Mutating a nanobody against a DUF1508 protein

The target is a DUF1508 domain-containing protein from Pseudomonadaceae: MSGWFELKKSSSGTWRVRLKTAEATLLDKGQFDDRAAAEASIALFRENCVHPERYVRRIDSSGKNYFKLRSANRDIITKSHLYDSEPTLDKAIETIMRVGTTQLIKEA

The starting binder is a nanobody: QVQLQESGGGLVQAGGSLRLSCAASGNTSSIEEMGWYRQAPGKEREFVAGIDRRGADYADSVKGRFTISRDNAKNTVYLQMNSLKPEDTAVYYCAAELMRRDKLYWGQGTQVTVSS

Co-folded model of the target and the binder:
Amino acid sequence: MSGWFELKKSSSGTWRVRLKTAEATLLDKGQFDDRAAAEASIALFRENCVHPERYVRRIDSSGKNYFKLRSANRDIITKSHLYDSEPTLDKAIETIMRVGTTQLIKEA
Amino acid sequence: QVQLQESGGGLVQAGGSLRLSCAASGNTSSIEEMGWYRQAPGKEREFVAGIDRRGADYADSVKGRFTISRDNAKNTVYLQMNSLKPEDTAVYYCAAELMRRDKLYWGQGTQVTVSS
């Protein structure tokens, strides 16, 4: 399984970052002020996503599962979208740990 | 959208105890986690303790000595610091994580100084 980051500039001029595989979009984070900020967020994500202890599993008010990825210093790197179950969340985390260091960046 | 006010810092001898408080106001219903960080002069800010609905966690350097607790009725978290050491000297910052926000919100900090 391979993954890539997708950079996209919106009509408003802000930038969005997605982490994708052929089967799923694993992360979808906007709204960065410029391309450099979006690329910095990718670099920060790559640095942190390989550390299992930096994923904090949460349940939101609707009972859905998500994770928060933290830095070593407990800053918030990103929050995931919602998953219907803990096993589906766990599988997403496993996939991200495998593909999240990808050096592939595609512009959309 | 949330204001945090720390109190309870001061000067204490090594081996002593202090209790820090952090009162939250504003959009407090959106708070998912509260915690404490500290920053010594010339060092990066580091995590100390955090508390959410599932419980508390601690940095390894303070486990067994510090206890975080929360009073939901007062929207206040506490940090009980026992067996203080000179290396615990720092400005202690309260932090809050809000629902649907990707950053932490910070108080102004309270100084803790532990004399040897």
């Amino acid at each position: 399984m391979s993954g890539w980051f997708e950079l996209k500039k919106s009509s408003s001029g802000t930038w969005r970052v997605r982490l994708k595989t052929a089967e799923a979009t694993l992360l979808d984070k906007g709204q960065f002020d410029d391309r450099a900020a979006a690329e910095a967020s990718i670099a920060l994500f790559r640095e942190n996503c390989v550390h299992p202890e930096r994923y904090v599993r949460r349940i939101d008010s609707s009972g859905k599962n998500y994770f928060k990825l933290r830095s070593a210093n407990r800053d918030i790197i990103t929050k995931s979208h919602l998953y219907d179950s803990e096993p589906t969340l766990d599988k997403a985390i496993e996939t991200i740990m495998r593909v999240g260091t990808t050096q592939l960046i595609k512009e959309a | 959208q949330v204001q945090l006010q720390e109190s309870g810092g001061g000067l204490v001898q090594a081996g002593g105890s202090l209790r820090l408080s952090c009162a939250a106001s504003g959009n407090t219903s959106s708070i998912e986690e509260m915690g404490w960080y500290r920053q010594a002069p010339g060092k990066e800010r580091e995590f100390v303790a955090g508390i959410d609905r599932r419980g508390a966690d601690y940095a390894d350097s303070v486990k067994g000595r510090f206890t975080i607790s929360r009073d939901n009725a007062k929207n206040t978290v506490y940090l009980q610091m026992n067996s203080l050491k000179p290396e615990d000297t720092a400005v202690y910052y309260c932090a809050a994580e809000l629902m649907r926000r990707d950053k932490l919100y910070w108080g102004q900090g309270t100084q803790v100084t532990v004399s040897s």

Residues are numbered sequentially along each chain, without an antibody scheme. Nothing here is measured: the structures and outcomes alike are computed predictions.

The site spans strands and loops rich in positive charge, including target Lys29, Arg58, Lys68, Arg70, Arg74 and Lys79, with target Ile76 offering a hydrophobic surface. The nanobody meets it with its three binding loops, CDR1 to CDR3, and part of its framework. Every mutation is in the binder and is made on the best design so far.

What does p.Asp102Trp do in CDR3?

Prediction: A large loss. Binder Asp102 forms a salt bridge with target Lys29, whereas the variant cannot be placed reliably on the target. Tryptophan removes the charge and adds bulk, and either could be responsible.

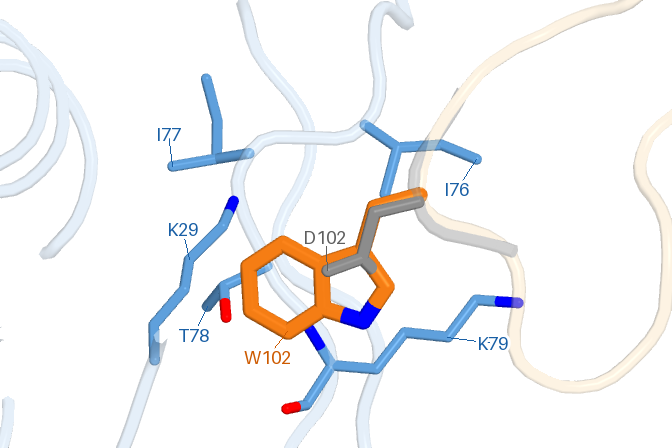
The p.Asp102Trp mutation is overlaid on the earlier pose, with the old side chain gray, the new one orange and target residues, including Lys29 and Lys79, blue. Dashes in these pictures mark polar contacts in a single prediction; the text follows the consensus of the predictions, so the two can differ.

How does p.Arg54Tyr/p.Leu104Lys fare?

Prediction: It underperforms the starting design in silico. In CDR2, Arg54 hydrogen-bonds to the backbone of target Arg57, while CDR3's Leu104 rests against target Ile76. The variant's position is uncertain. Lysine seems a poor partner for isoleucine, but the two mutations cannot be separated.

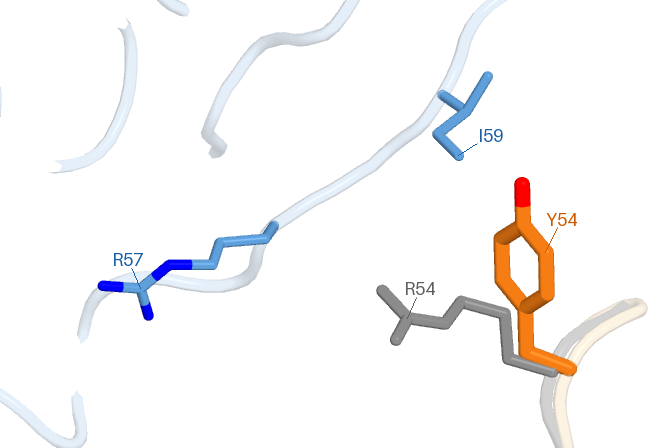
The p.Arg54Tyr mutation is overlaid on the earlier pose beside target Arg57 and Ile59.

What about p.Glu97Val, near the start of CDR3?

Prediction: The calculation strongly disfavors it. Binder Glu97 makes salt bridges with target Arg58, Lys68 and Lys79 and lies against target Ile76. With valine, no dependable arrangement emerges, probably because a short, neutral side chain cannot engage that positive cluster.

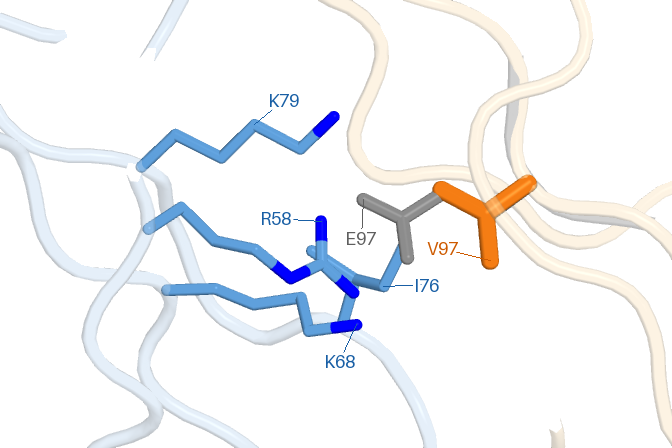
Target Arg58, Lys68, Ile76 and Lys79 surround p.Glu97Val, overlaid on the earlier pose.

And what follows from p.Glu97Leu/p.Leu98His?

Prediction: A large predicted loss, with no trustworthy model of the complex. Binder Leu98 only grazes target Lys79, so losing Glu97's salt bridges is the likelier cause. That agrees with the valine result, although histidine may contribute.

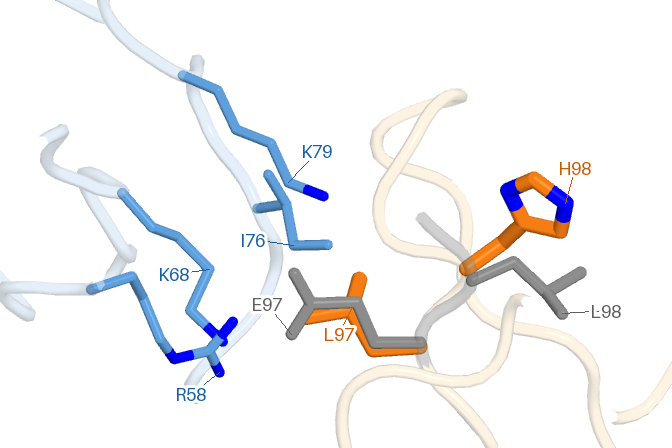
The earlier pose is overlaid with p.Glu97Leu/p.Leu98His near target Arg58, Lys68 and Lys79.

Where does p.Asp57Gly/p.Arg100Leu lead?

Prediction: It is predicted to destabilize the complex greatly. Binder Asp57, in CDR2, pairs with target Arg70 and Arg74, while CDR3's Arg100 just brushes target Lys79. The new contacts are unresolved. Glycine leaves no side chain to meet the arginines and may loosen the loop, but this variant alone cannot assign blame.

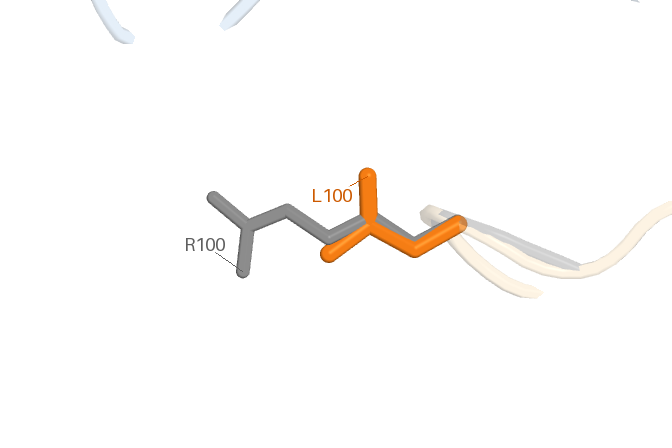
The p.Arg100Leu mutation is overlaid on the earlier pose, with no target residue near enough to draw.

What happens with p.Arg100Leu/p.Lys103Arg?

Prediction: It outperforms the start in silico and becomes the best design so far. The contacts at these positions offer little explanation: before and after, binder residue 100 skims target Lys79 and binder residue 103 skims target Ile76. Shedding a positive charge near a positive site may help, though neither mutation is isolated. Since Leu100 is acceptable here, suspicion in the previous variant falls on Gly57.

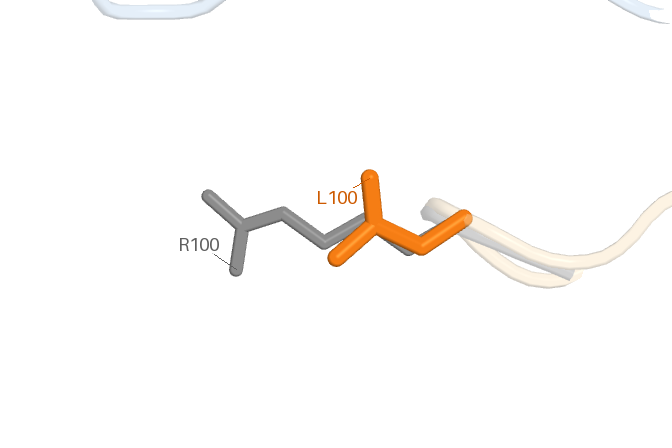
The p.Arg100Leu mutation appears with no target residue within drawing distance.

With Leu100 and Arg103 carried forward, how does p.Leu98Trp/p.Leu104Thr compare?

Prediction: It underperforms by a wide margin in silico. Binder Leu98 now has a backbone hydrogen bond to target Lys79, and binder Leu104 still sits against target Ile76. The variant finds no convincing fit. Tryptophan could crowd the loop, or the smaller, more polar threonine could weaken the hydrophobic contact.

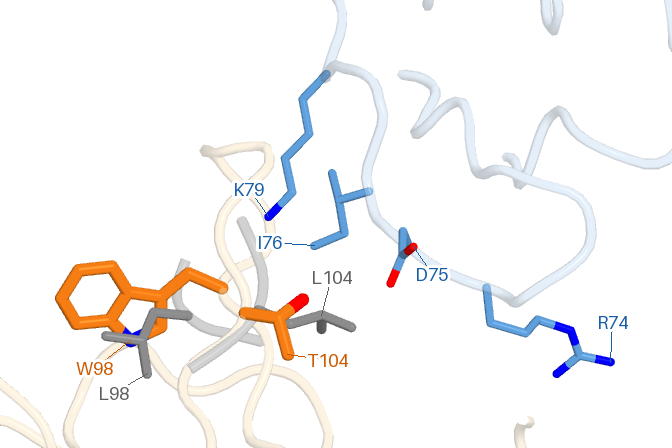
The earlier pose is overlaid with p.Leu98Trp/p.Leu104Thr beside target Arg74, Ile76 and Lys79.

What should we expect from p.Arg101Glu/p.Leu104Val?

Prediction: A large loss, leaving the interface undefined. Binder Arg101 hydrogen-bonds to target Lys79 through its backbone, which glutamate could also do. Valine remains hydrophobic but is shorter than leucine and may not reach target Ile76. Either mutation could still be responsible.

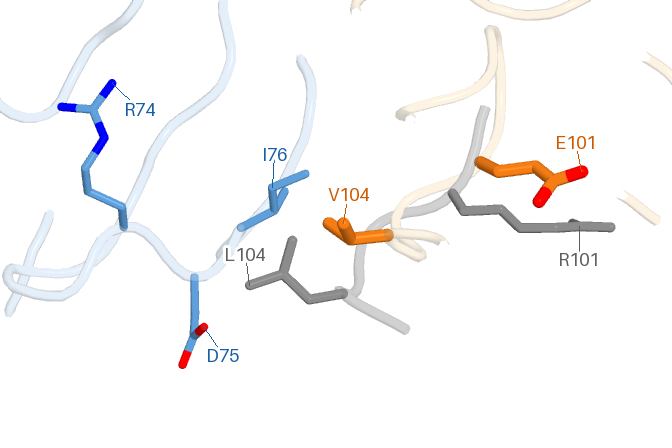
The p.Arg101Glu/p.Leu104Val pair is shown with target Arg74, Asp75 and Ile76.

How does exchanging an acid for its amide, p.Asp57Asn, turn out?

Prediction: It is disfavored by the calculation. In the best design so far, binder Asp57 forms a salt bridge with target Arg74; with asparagine, the binding geometry is unclear. The amide apparently substitutes poorly, which need not mean that every neutral side chain would.

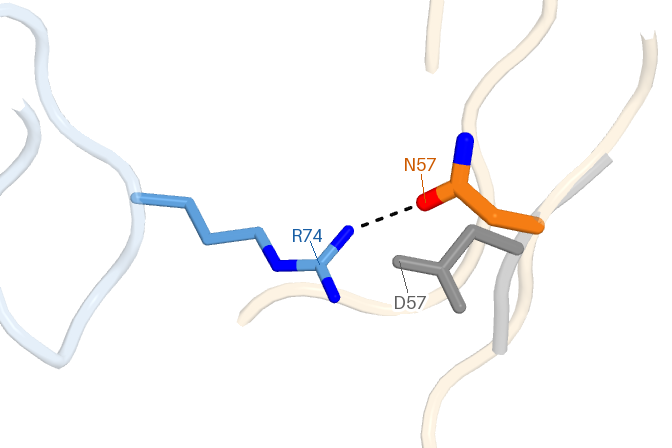
Target Arg74 is drawn beside p.Asp57Asn.

What does p.Leu104Pro bring?

Prediction: A steep predicted loss, and no reliable placement. Proline restricts the backbone and lacks leucine's reach toward target Ile76. This mutation stands alone, so the position matters, although loop shape and lost packing are both plausible reasons.

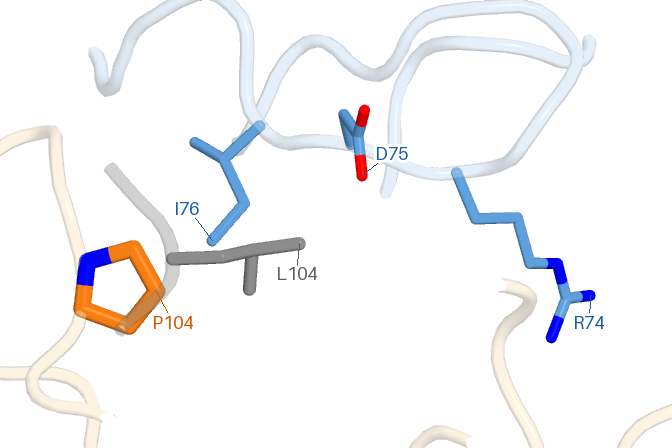
The p.Leu104Pro mutation is shown near target Arg74, Asp75 and Ile76.

What comes of replacing two arginines, p.Arg53Gly/p.Arg101Glu?

Prediction: Essentially no change, and the pair is not kept. Binder Arg53, in CDR2, lightly touches target Ile59, while glycine makes no lasting contact. Binder Glu101 retains the backbone hydrogen bond to target Lys79, and binder Arg54 no longer sits near the like-charged target Arg58. Glutamate is tolerated here, which points toward Val104 as the trouble in its earlier pairing.

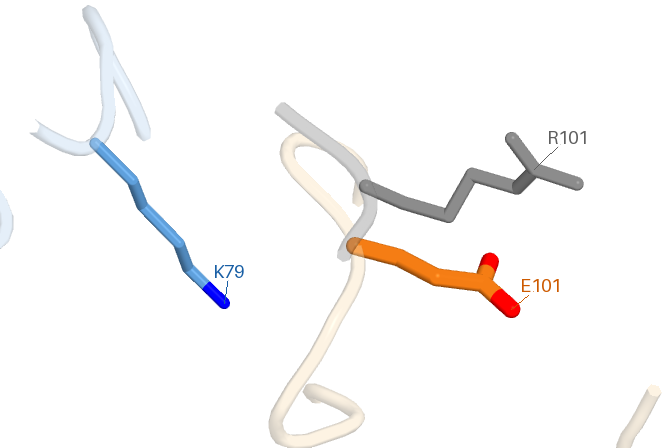
Target Lys79 is drawn beside p.Arg101Glu.

What if a side chain is removed altogether, as in p.Asp102Gly?

Prediction: The complex is predicted to be greatly destabilized. Binder Asp102 pairs with target Lys29, leans on target Thr78 and hydrogen-bonds to the backbone of target Lys79. Glycine yields no credible arrangement. Since both tiny and bulky replacements fare badly, aspartate's own interactions probably matter.

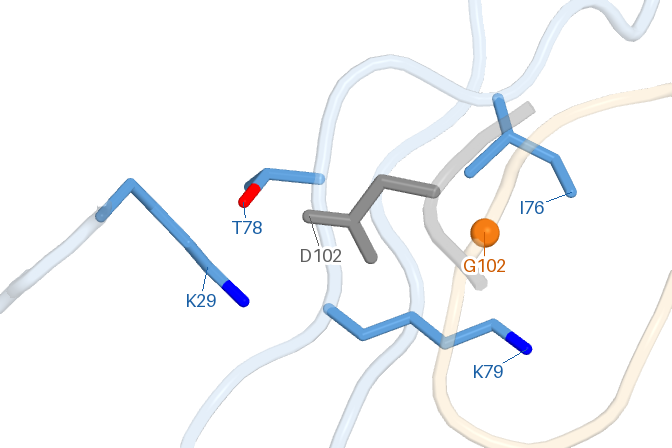
The p.Asp102Gly mutation is overlaid on the earlier pose near target Lys29, Thr78 and Lys79.

How does the charge reversal p.Arg103Glu fare?

Prediction: It underperforms in silico. Binder Arg103 makes only glancing contact with target Ile76, and glutamate has no consistent partner. So small a change hardly explains the result, but it warns that adding negative charge is not automatically useful.

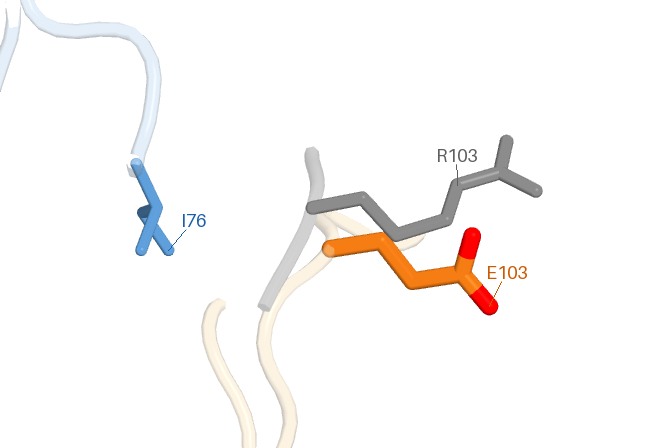
Target Ile76 is drawn beside p.Arg103Glu.

What is the effect of p.Met99Trp/p.Arg101Ser in CDR3?

Prediction: The calculation heavily disfavors it. Beforehand, binder Met99 scarcely meets target Lys79, to which binder Arg101 makes its backbone hydrogen bond. Afterward, the contacts cannot be assigned. Because that bond survives with glutamate at 101, tryptophan's bulk is a reasonable suspect, though serine is not cleared.

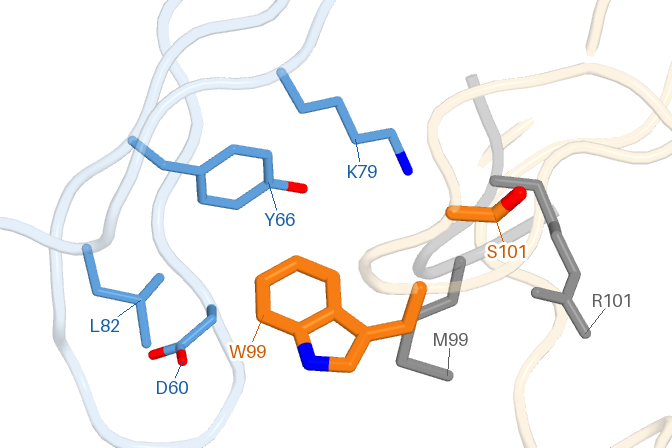
The p.Met99Trp/p.Arg101Ser pair is shown with target Asp60, Tyr66, Lys79 and Leu82.

And p.Arg101Asp on its own?

Prediction: A predicted gain, making this the best design so far. The backbone hydrogen bond from binder residue 101 moves from target Lys79 to target Lys68, which also bonds to the backbone of binder Leu98. In CDR1, Glu32 settles against target Arg58, and Glu33 trades its salt bridge with target Lys68 for one with target Arg70. Binder Glu97 lets go of target Lys79.

Reversing the charge plausibly eases repulsion and lets the loop reseat. Charge may not be the whole story, since glutamate here, paired with Gly53, brings no gain.

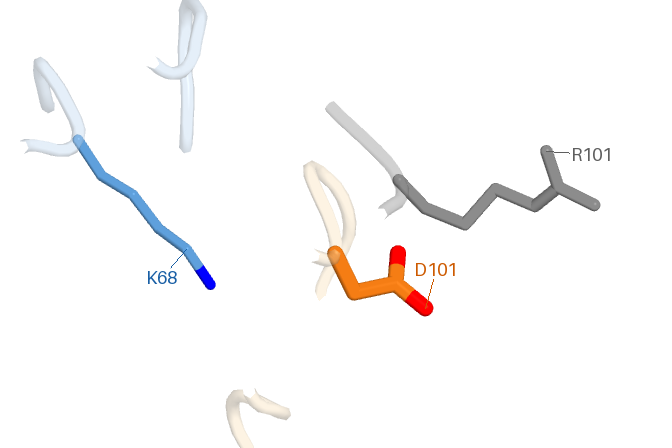
Target Lys68 is drawn beside p.Arg101Asp.

With Asp101 in place, what does p.Glu33Asp/p.Leu98Phe do?

Prediction: It falls far behind in silico. Binder Glu33 bridges target Arg58 and Arg70, and the backbone of binder Leu98 bonds to target Lys68; the variant has no well-defined interface. Aspartate keeps the charge but may lack the reach, while phenylalanine may crowd the loop. Their effects cannot be separated.

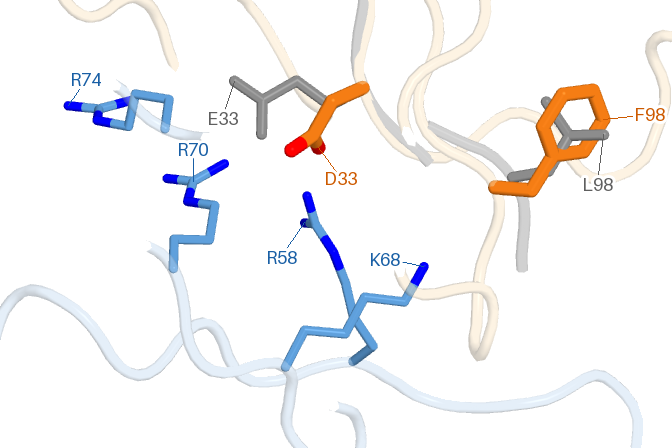
The earlier pose is overlaid with p.Glu33Asp/p.Leu98Phe near target Arg58, Lys68, Arg70 and Arg74.

How does p.Asp57Ser/p.Asp101Glu compare?

Prediction: It is predicted to stabilize the complex, and both mutations are kept. Binder Ser57 replaces the salt bridge to target Arg74 with a hydrogen bond, and binder Glu101 preserves the backbone bond to target Lys68. Position 57 can therefore do without a charge in this setting. Perhaps a compact hydroxyl fits where asparagine and glycine do not, but neither mutation earns the credit alone.

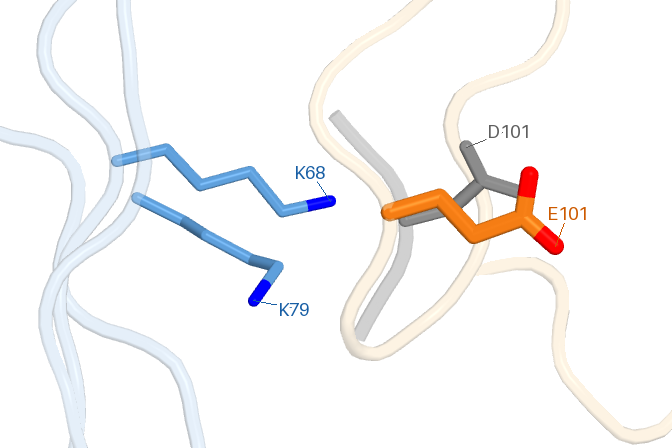
The p.Asp101Glu mutation is shown with target Lys68 and Lys79.

That variant is the overall best. It carries p.Asp57Ser/p.Arg100Leu/p.Arg101Glu/p.Lys103Arg relative to the start, which it far outperforms in silico, and its interface is confidently modelled.

Its sequence is: QVQLQESGGGLVQAGGSLRLSCAASGNTSSIEEMGWYRQAPGKEREFVAGIDRRGASYADSVKGRFTISRDNAKNTVYLQMNSLKPEDTAVYYCAAELMLEDRLYWGQGTQVTVSS

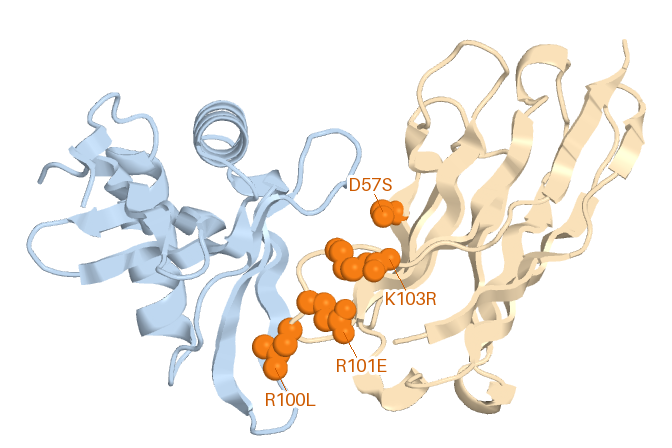
The whole final complex shows the target in pale blue and the binder in pale orange, with side chains that differ from the start as orange spheres.

So what does this target want from a binder? The predictions favor acidic side chains placed to meet its positive charges. Binder Glu97 engages target Arg58 and Lys68, and binder Asp102 engages target Lys29; single mutations support both. In the model, binder Glu33 also reaches target Arg58, Arg70 and Arg74, and binder Asp52 pairs with target Arg58.

Around these charges, the predictions favor leucine at binder position 104 against target Ile76, an acidic residue at binder position 101, and serine or aspartate at binder position 57 facing target Arg74. That arginine also rests against the binder's framework aromatics, Tyr37 and Phe47, which no variant tests. In the final model, binder Met99 lies against target Asp60 and Ser61, and binder Leu100 against target Asp60 and Tyr66.

The predictions disfavor removing the binder's acids at 97 or 102, replacing its Leu104, or putting asparagine at 57 or glutamate at 103. Paired mutations also cast doubt on rings at 98 or 99, glycine at 57 and a shorter acid at 33. Even on this positive site, negative charge appears to help only where the binder's loops hold it in a suitable place.